# A nanobody interface on a Bacteroidota response regulatory domain

Target, a response regulatory domain-containing protein from Bacteroidota, possibly one domain of it: MVLIDDDSLTNIINKRIIQMVNTTIEVVVFTDIEAAEIFLKTADQSGDYLILLDVNFPFSSGWEFLENYQQFHIQSKVIVLSSSIDTYDRDKARKYSMVVDYITKPLSLEMVKEMLYA

Starting nanobody: QVQLQESGGGLVQPGGSLRLSCAASGLTLRPVVSSWYRQAPGKERELVATTKGFEGSIQYADSVKGRFTISRDNAKNTVSLQMNSLKPEDTAVYYCNLGVLRNFRYYEYWGQGTQVTVSS

The predicted pose of the binder on its target:
């Protein structure tokens, strides 16, 4: 799994929750959109990741990641995380073909188990 | 092992209705994405209707809004497309597409397609 969120504490908490459900899963964490894009450009050869993306970045939009998706040949699917129940962000996320779900933070153990079972 | 089979296609007059169904065999997991695509001869495949996420948010192509309804029966692992007020431009092969999350990965399955022909 790939976690993309500018909040380092949120990434630590979310990584722990994911690893409680599956202790063997590789979890890669990014606080920067550009760093995540560089990693995925070379590492995502066949869509082998599930990407958790926070769209609320103070200096750049997580939406920029979704816009650049095809340019960097990223094939993995995205679940959008947001702290807002705002229907605008949810409606915007639905329009991206690589986005398969939208989840309101905080990430819970139950939500992570659902990602295992869908 | 997982097989998707579409049914309900056929020949119908303009203004008529058809109900497509997609049955999944060998799939024990609930899909996170269920979609219908269509492809007319000489054209690229296009998204017609999709339901995403656990809450089942729905999106339709503009050309079918108000005429088509996607629905899903999770107990039977089936997805359906009710097509009303059919037009000749709806003529295409219709494909079922299911996306499943398993062990934090996304797996995608396609049906073989069912022909829908709208002609007077």
């Amino acid at each position: 799994m790939v976690l993309i969120d500018d909040d380092s504490l949120t990434n630590i908490i979310n990584k722990r929750i994911i690893q409680m459900v599956n202790t063997t899963i590789e979890v890669v964490v990014f606080t920067d959109i550009e760093a995540a894009e560089i990693f995925l450009k070379t590492a995502d050869q066949s869509g082998d990741y599930l990407i958790l993306l926070d769209v609320n970045f103070p200096f750049s939009s997580g939406w920029e990641f979704l816009e650049n998706y095809q340019q960097f040949h990223i094939q993995s699917k995205v679940i959008v995380l947001s702290s807002s129940i705002d229907t605008y962000d949810r409606d915007k996320a639905r329009k991206y073909s690589m986005v398969v779900d939208y989840i309101t933070k905080p990430l819970s153990l139950e939500m992570v188990k659902e990602m295992l079972y869908a | 092992q997982v097989q998707l089979q579409e049914s309900g296609g056929g020949l119908v007059q303009p203004g008529g209705s058809l109900r497509l169904s997609c049955a999944a065999s060998g799939l024990t997991l609930r899909p996170v994405v269920s979609s219908w695509y269509r492809q007319a001869p000489g054209k690229e495949r296009e998204l017609v209707a999709t339901t995403k996420g656990f809450e089942g948010s729905i999106q339709y192509a503009d050309s079918v809004k108000g005429r088509f309804t996607i629905s899903r029966d999770n107990a039977k692992n089936t997805v359906s497309l009710q097509m009303n007020s059919l037009k000749p431009e709806d003529t295409a092969v219709y494909y079922c597409n299911l996306g499943v999350l398993r062990n934090f990965r996304y797996y995608e399955y396609w049906g073989q397609g069912t022909q829908v022909t709208v002609s007077s």

Numbering runs sequentially along each chain, without an antibody scheme. At the start, the binder's CDR3 reaches a largely hydrophobic patch around the target's Met1, Ile18, Ile25, Leu50 and Leu116. CDR2 lies along the target's stretch from Arg94 to Val100, while CDR1 touches Val100 and Tyr117.

All structures here are computed, and every effect on binding is a judgment from a predicted interface rather than a measurement. Each trial modifies the parent, meaning the best design so far.

## The CDR3 tip

Trial 1 is R105G. The binder's Arg105 lies against the target's loop residue Asp48 and forms a salt bridge with it. When R105G is applied, contact with the target should weaken. The model gives no reliable pose, but glycine cannot pair with Asp48 and probably also loosens the loop. Arg105 stays.

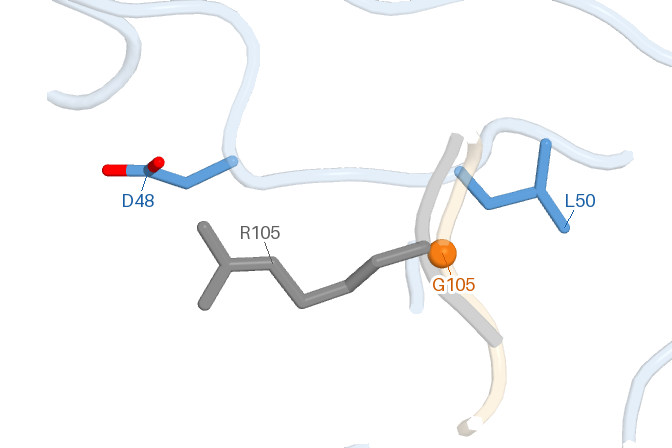
R105G near the target's Asp48 and Leu50, with the old side chain gray, the new one orange and target residues blue. The close-ups each come from a single predicted structure, whose polar contacts are dashed; only those that persist from model to model count as bonds in the text.

Trial 2, F104W, enlarges a binder ring that sits among the target's Met1, Ile18, Ile25, Val112, Met115 and Leu116. Predicted affinity goes down, and the binder's placement becomes uncertain. Tryptophan may be too bulky for this hydrophobic pocket, and the parent is kept.

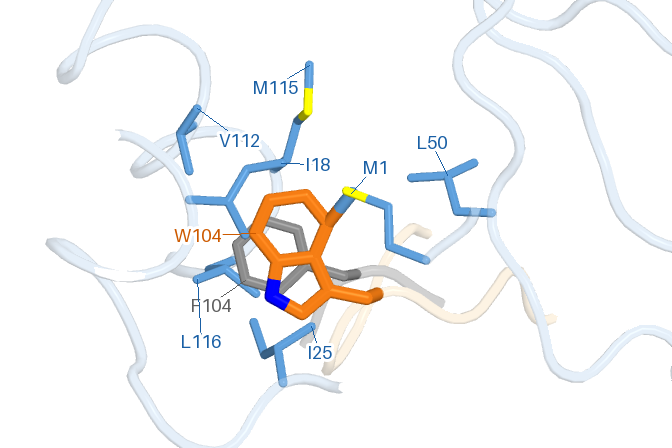
F104W among the target's Met1, Ile18, Ile25, Leu50, Val112, Met115 and Leu116.

## CDR2 and the Arg90–Arg94 helix

Trial 3, E55D, shortens the binder's Glu55, which only grazes the target's Arg90 and Tyr102. For modelled binding, the replacement is beneficial, and this design becomes the parent.

The pose shifts, bringing Asp55 and the binder's Phe54 against the target's Arg90 and Arg94. Phe54 leaves the target's Glu114, the binder's Leu29 moves from Tyr117 to Ala118, and its Lys52 loses a hydrogen bond to the Arg94 backbone. The charge is unchanged, so the shorter reach probably lets CDR2 settle better against this basic helix.

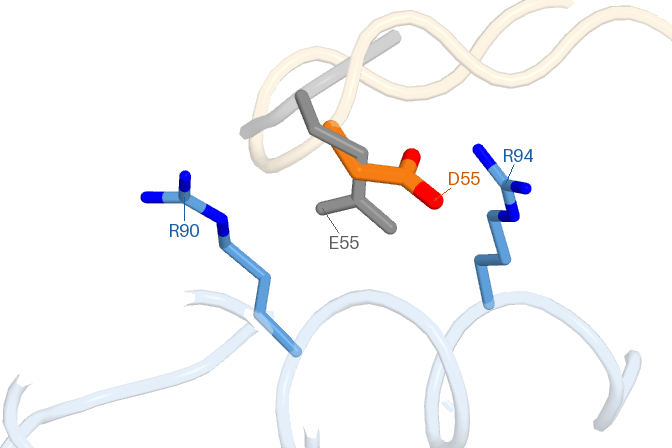
E55D beside the target's Arg90 and Arg94, with the old binder laid onto the new pose.

## Around Leu50 and Val100

Trial 4, L101G, removes a CDR3 side chain that rests on the target's Leu50, Ile79 and Asp101. Predicted binding deteriorates sharply, with no dependable pose. Leucine likely provides needed hydrophobic cover for the strand residues Leu50 and Ile79, and it stays.

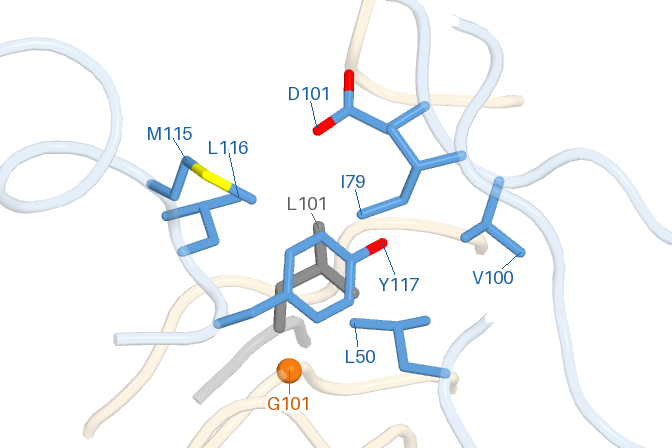
L101G with the target's Leu50, Ile79, Val100, Asp101, Met115, Leu116 and Tyr117.

Trial 5, V33A, trims a CDR1 residue that touches the target's Val100. Contact with the target should weaken greatly, and the model cannot place the binder with confidence. Alanine may be too short to reach Val100 or to support the neighboring binder loops, so Val33 is retained.

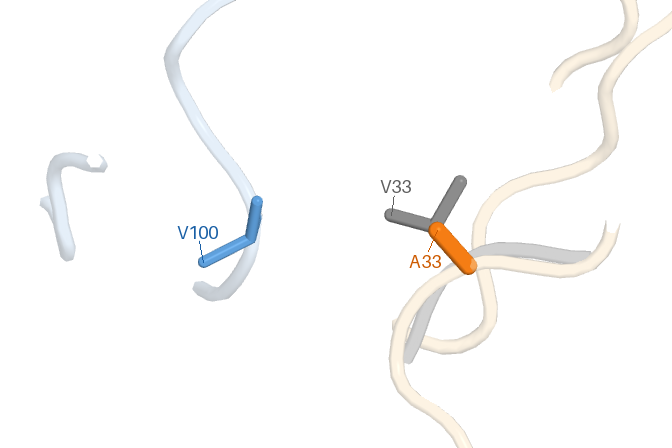
V33A next to the target's Val100.

Trial 6 is Y106W, at a CDR3 tyrosine lying against the target's Lys77 and Val100. Computed affinity goes down steeply, and no trustworthy pose emerges. The space may suit a single ring better than tryptophan's fused pair. The parent stands.

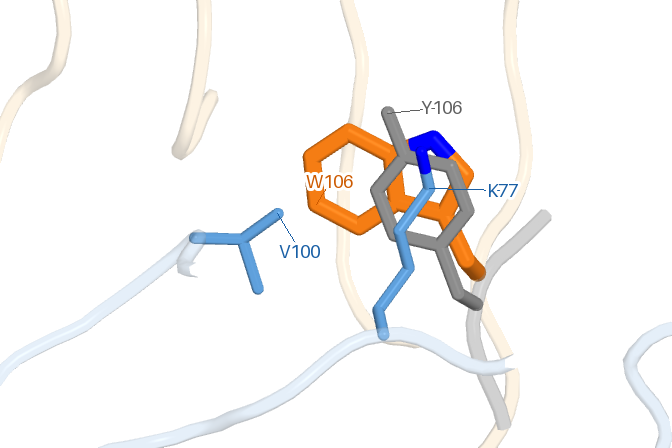
Y106W beside the target's Lys77 and Val100.

## The helical pocket and CDR3

Trial 7 is F104M. The parent's Phe104 touches the target's Met1, Ile18, Val21, Asn22, Ile25, Val112 and Leu116, and shares a backbone hydrogen bond with Leu116. The replacement is predicted to be strongly detrimental and is dropped. Methionine still enters the pocket and reaches Met115, but loses Val21, Asn22, Val112 and the hydrogen bond. A flexible chain seems to fill this space less well than a flat ring.

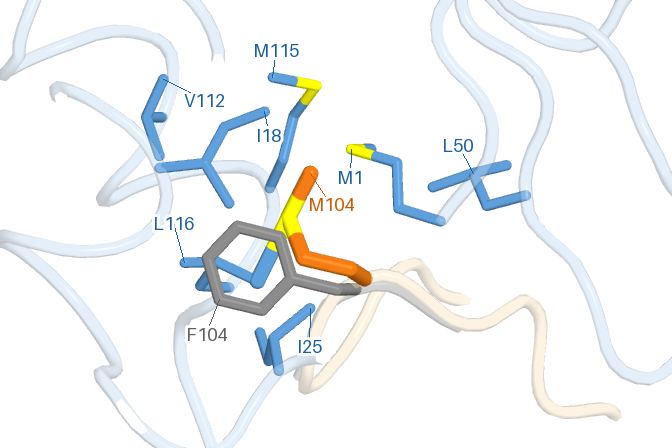
F104M among the target's Met1, Ile18, Ile25, Leu50, Val112, Met115 and Leu116.

Trial 8 combines S57D+F104W. The binder's Ser57 touches the target's Arg94, while Phe104 occupies the pocket just described. Modelled binding deteriorates badly, leaving the pose unresolved, and neither replacement is kept. Tryptophan was already unfavorable on an earlier parent, so this says little about aspartate at position 57.

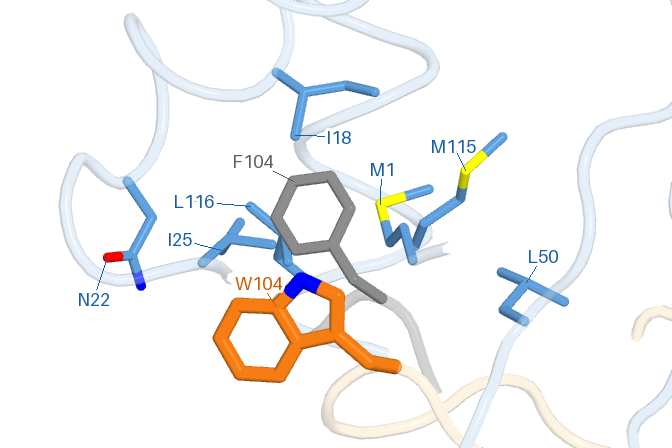
F104W from trial 8 with the target's Met1, Ile18, Asn22, Ile25, Leu50, Met115 and Leu116.

Trial 9, Y106R, replaces the binder ring that lies on the target's Lys77 and Val100. Contact should weaken severely, and again there is no reliable placement. Arginine gives up the aromatic face and brings a positive charge near a lysine, either of which could be costly. Tyr106 stays.

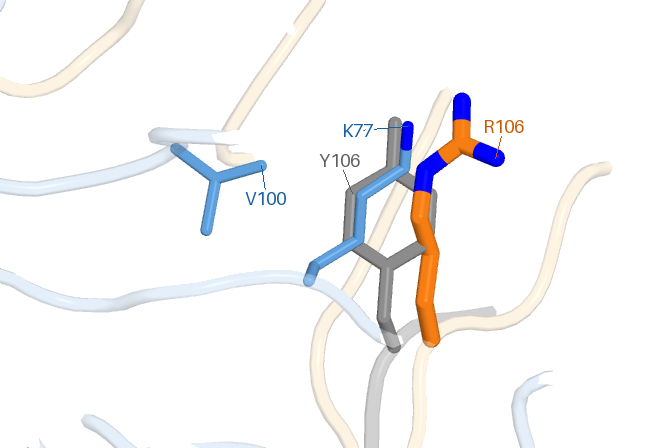
Y106R beside the target's Lys77 and Val100.

## CDR2 beside Asp101

Trial 10 is F54H. The binder's Phe54 spreads across the target's Arg90, Ala93, Arg94 and the run from Val99 to Tyr102. Predicted affinity goes up, making this the new parent.

His54 hydrogen bonds to the target's Asp101 through both side chain and backbone, and touches Met115. The binder's Val32 also reaches Asp101, and Lys52 rests on Arg94 and regains its bond to that backbone, while Asp55 loses contact with Arg94. A smaller residue may simply be easier to accommodate on this partly charged surface.

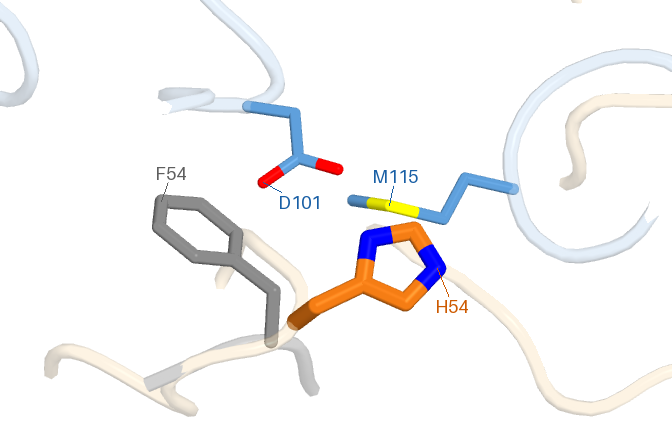
F54H with the target's Asp101 and Met115, the old binder laid onto the new pose.

## The CDR3 side chains and Asp55

Trial 11 is F104L. The binder's Phe104 holds its earlier pocket contacts and now also touches the target's Tyr117. In the prediction, leucine is highly detrimental, and the parent is kept.

Leu104 reaches only the target's Met1, Ile25, Leu50 and Leu116, without the backbone bond. The binder's Asn103 also loses its hydrogen bond to Asn22, and other contacts rearrange. With tryptophan and methionine faring poorly too, the pocket appears to select for shape as well as hydrophobicity.

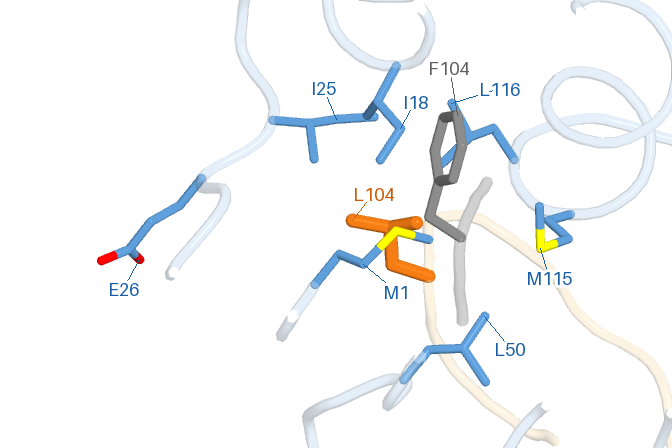
F104L with the target's Met1, Ile18, Ile25, Glu26, Leu50, Met115 and Leu116.

Trial 12 is D55G+Y106F. In this parent, Asp55 forms a salt bridge with the target's Arg90, and Tyr106 lies on Lys77 and Val100. Computed binding deteriorates, so both replacements are dropped. Phe106 keeps the tyrosine's contacts, whereas Gly55 makes no consistent contact. The lost salt bridge is the likelier cause, although the missing hydroxyl cannot be ruled out.

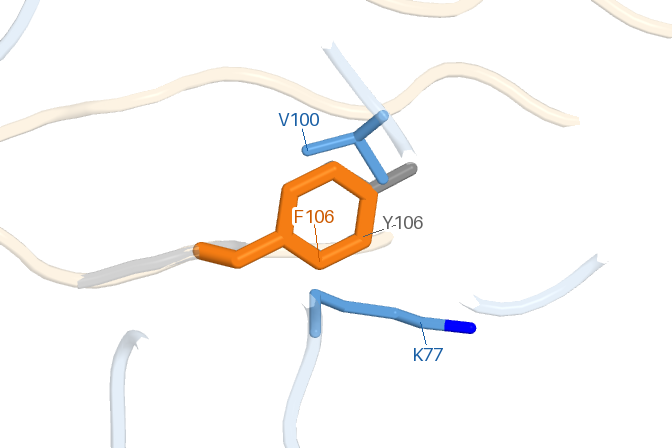
Y106F beside the target's Lys77 and Val100.

Trial 13, L101R, puts a charge where the binder's leucine meets the target's Leu50 and Ile79. Contact should weaken drastically, and the model settles on no credible pose. The target's Asp101 is nearby, but any attraction apparently cannot offset placing arginine against hydrophobic strands. Leucine remains.

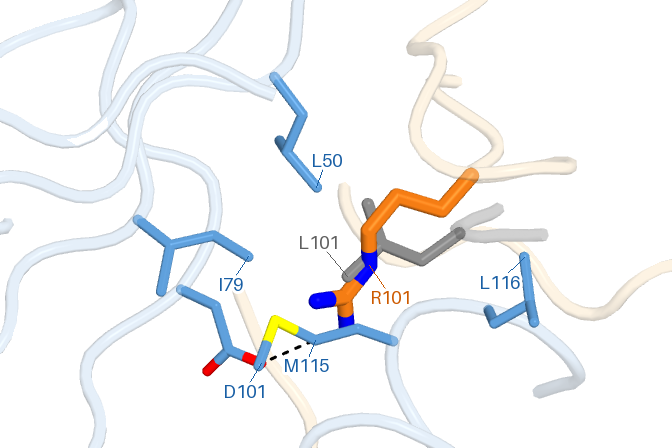
L101R with the target's Leu50, Ile79, Asp101, Met115 and Leu116.

## The CDR1 and CDR2 edges

Trial 14 is L29G+S57W. The binder's Leu29 rests on the target's Ala118, and Ser57 on Arg94. Predicted affinity goes up, and both replacements enter the parent.

Trp57 lies along the target's Arg94 and Lys95, whose long, positively charged side chains suit an aromatic face. Gly29 hardly reaches Ala118, but the binder's neighboring Arg30 gains a salt bridge with Asp101, touches Met115 and hydrogen bonds to its backbone. The binder's Val32 loses contact with Asp101, and its Leu101 with Ile79. Either replacement, or both, could account for the gain.

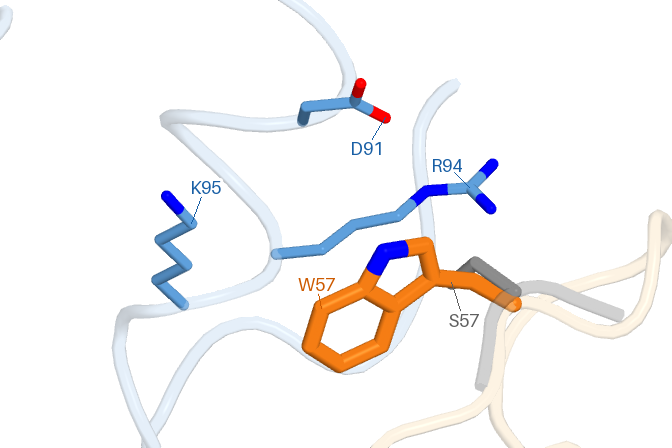
S57W with the target's Asp91, Arg94 and Lys95.

Trial 15, G29A, adds a methyl group where the binder's glycine skims the target's Ala118. For modelled binding, this is detrimental, so Gly29 stays. Alanine makes the same faint contact, but the binder's Arg30 loses its interactions with Asp101 and Met115, while Val32 returns to Asp101. Since those Arg30 contacts are absent with leucine too, glycine probably permits a loop shape that presents the arginine to the target.

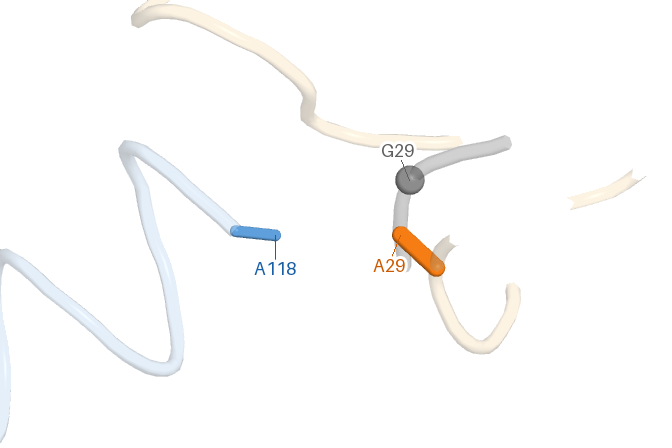
G29A near the target's Ala118.

Trial 16 is H54V. The binder's His54 hydrogen bonds to the target's Asp101 and the Tyr102 backbone, and touches Met115. Predicted binding remains comparable, and the parent is retained.

Val54 has no persistent target contact, and the binder's Gly53 loses its backbone bond to Val100. Meanwhile Trp57 gains the target's Asp91, and Leu101 regains Ile79. These gains may compensate, or the earlier benefit of histidine may owe more to removing phenylalanine than to new hydrogen bonds.

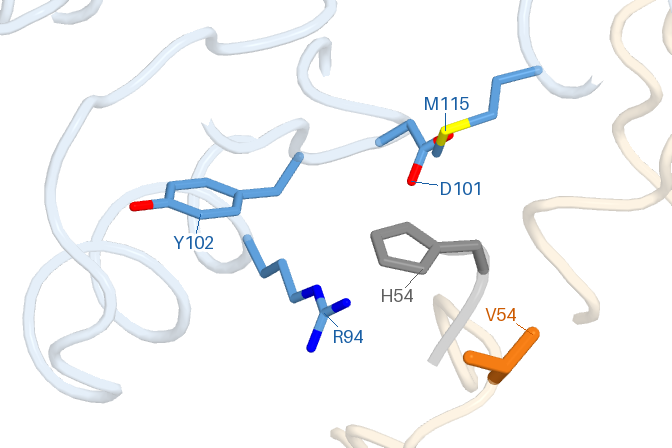
H54V with the target's Arg94, Asp101, Tyr102 and Met115.

## The assembled interface

The best design is that of trial 14, carrying L29G+F54H+E55D+S57W. It is predicted to bind far better than the start, with a confidently modelled interface.

Its sequence: QVQLQESGGGLVQPGGSLRLSCAASGLTGRPVVSSWYRQAPGKERELVATTKGHDGWIQYADSVKGRFTISRDNAKNTVSLQMNSLKPEDTAVYYCNLGVLRNFRYYEYWGQGTQVTVSS

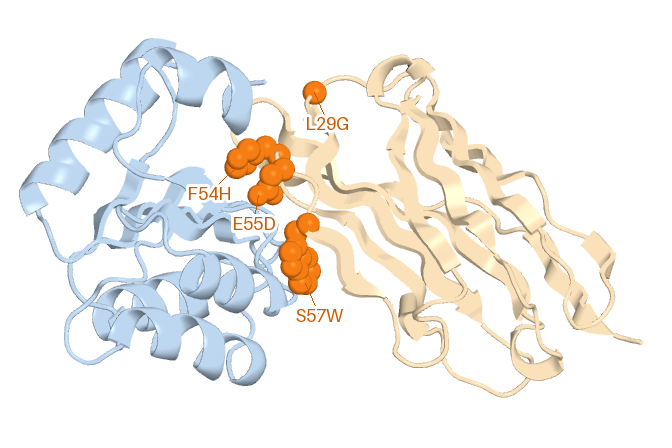
The final complex, with the target pale blue, the binder pale orange and side chains that differ from the start as orange spheres.

## What the target wants

The predictions favor a closely fitted hydrophobic core. Binder position 104 wants phenylalanine in the pocket lined by the target's Ile18, Ile25, Val112 and Leu116. The binder's Leu101 covers Leu50, while Val33 and Tyr106 meet Val100. Phenylalanine preserves the contacts at 106 but is untested alone.

Around that core, the predictions favor the binder's Arg105, which starts out paired with Asp48, and aspartate at 55 facing the target's Arg90 and Arg94, with Arg94 its salt-bridge partner in the final model. Glycine at 29 appears to let Arg30 reach the target's Asp101. Histidine and valine serve about equally at 54, and tryptophan fits at 57, though its separate contribution is unknown.

The replacements to avoid, by these predictions, are smaller side chains at 33, 101 or 105, alanine at 29, arginine at 101 or 106, tryptophan at 104 or 106, and aliphatic substitutes for Phe104.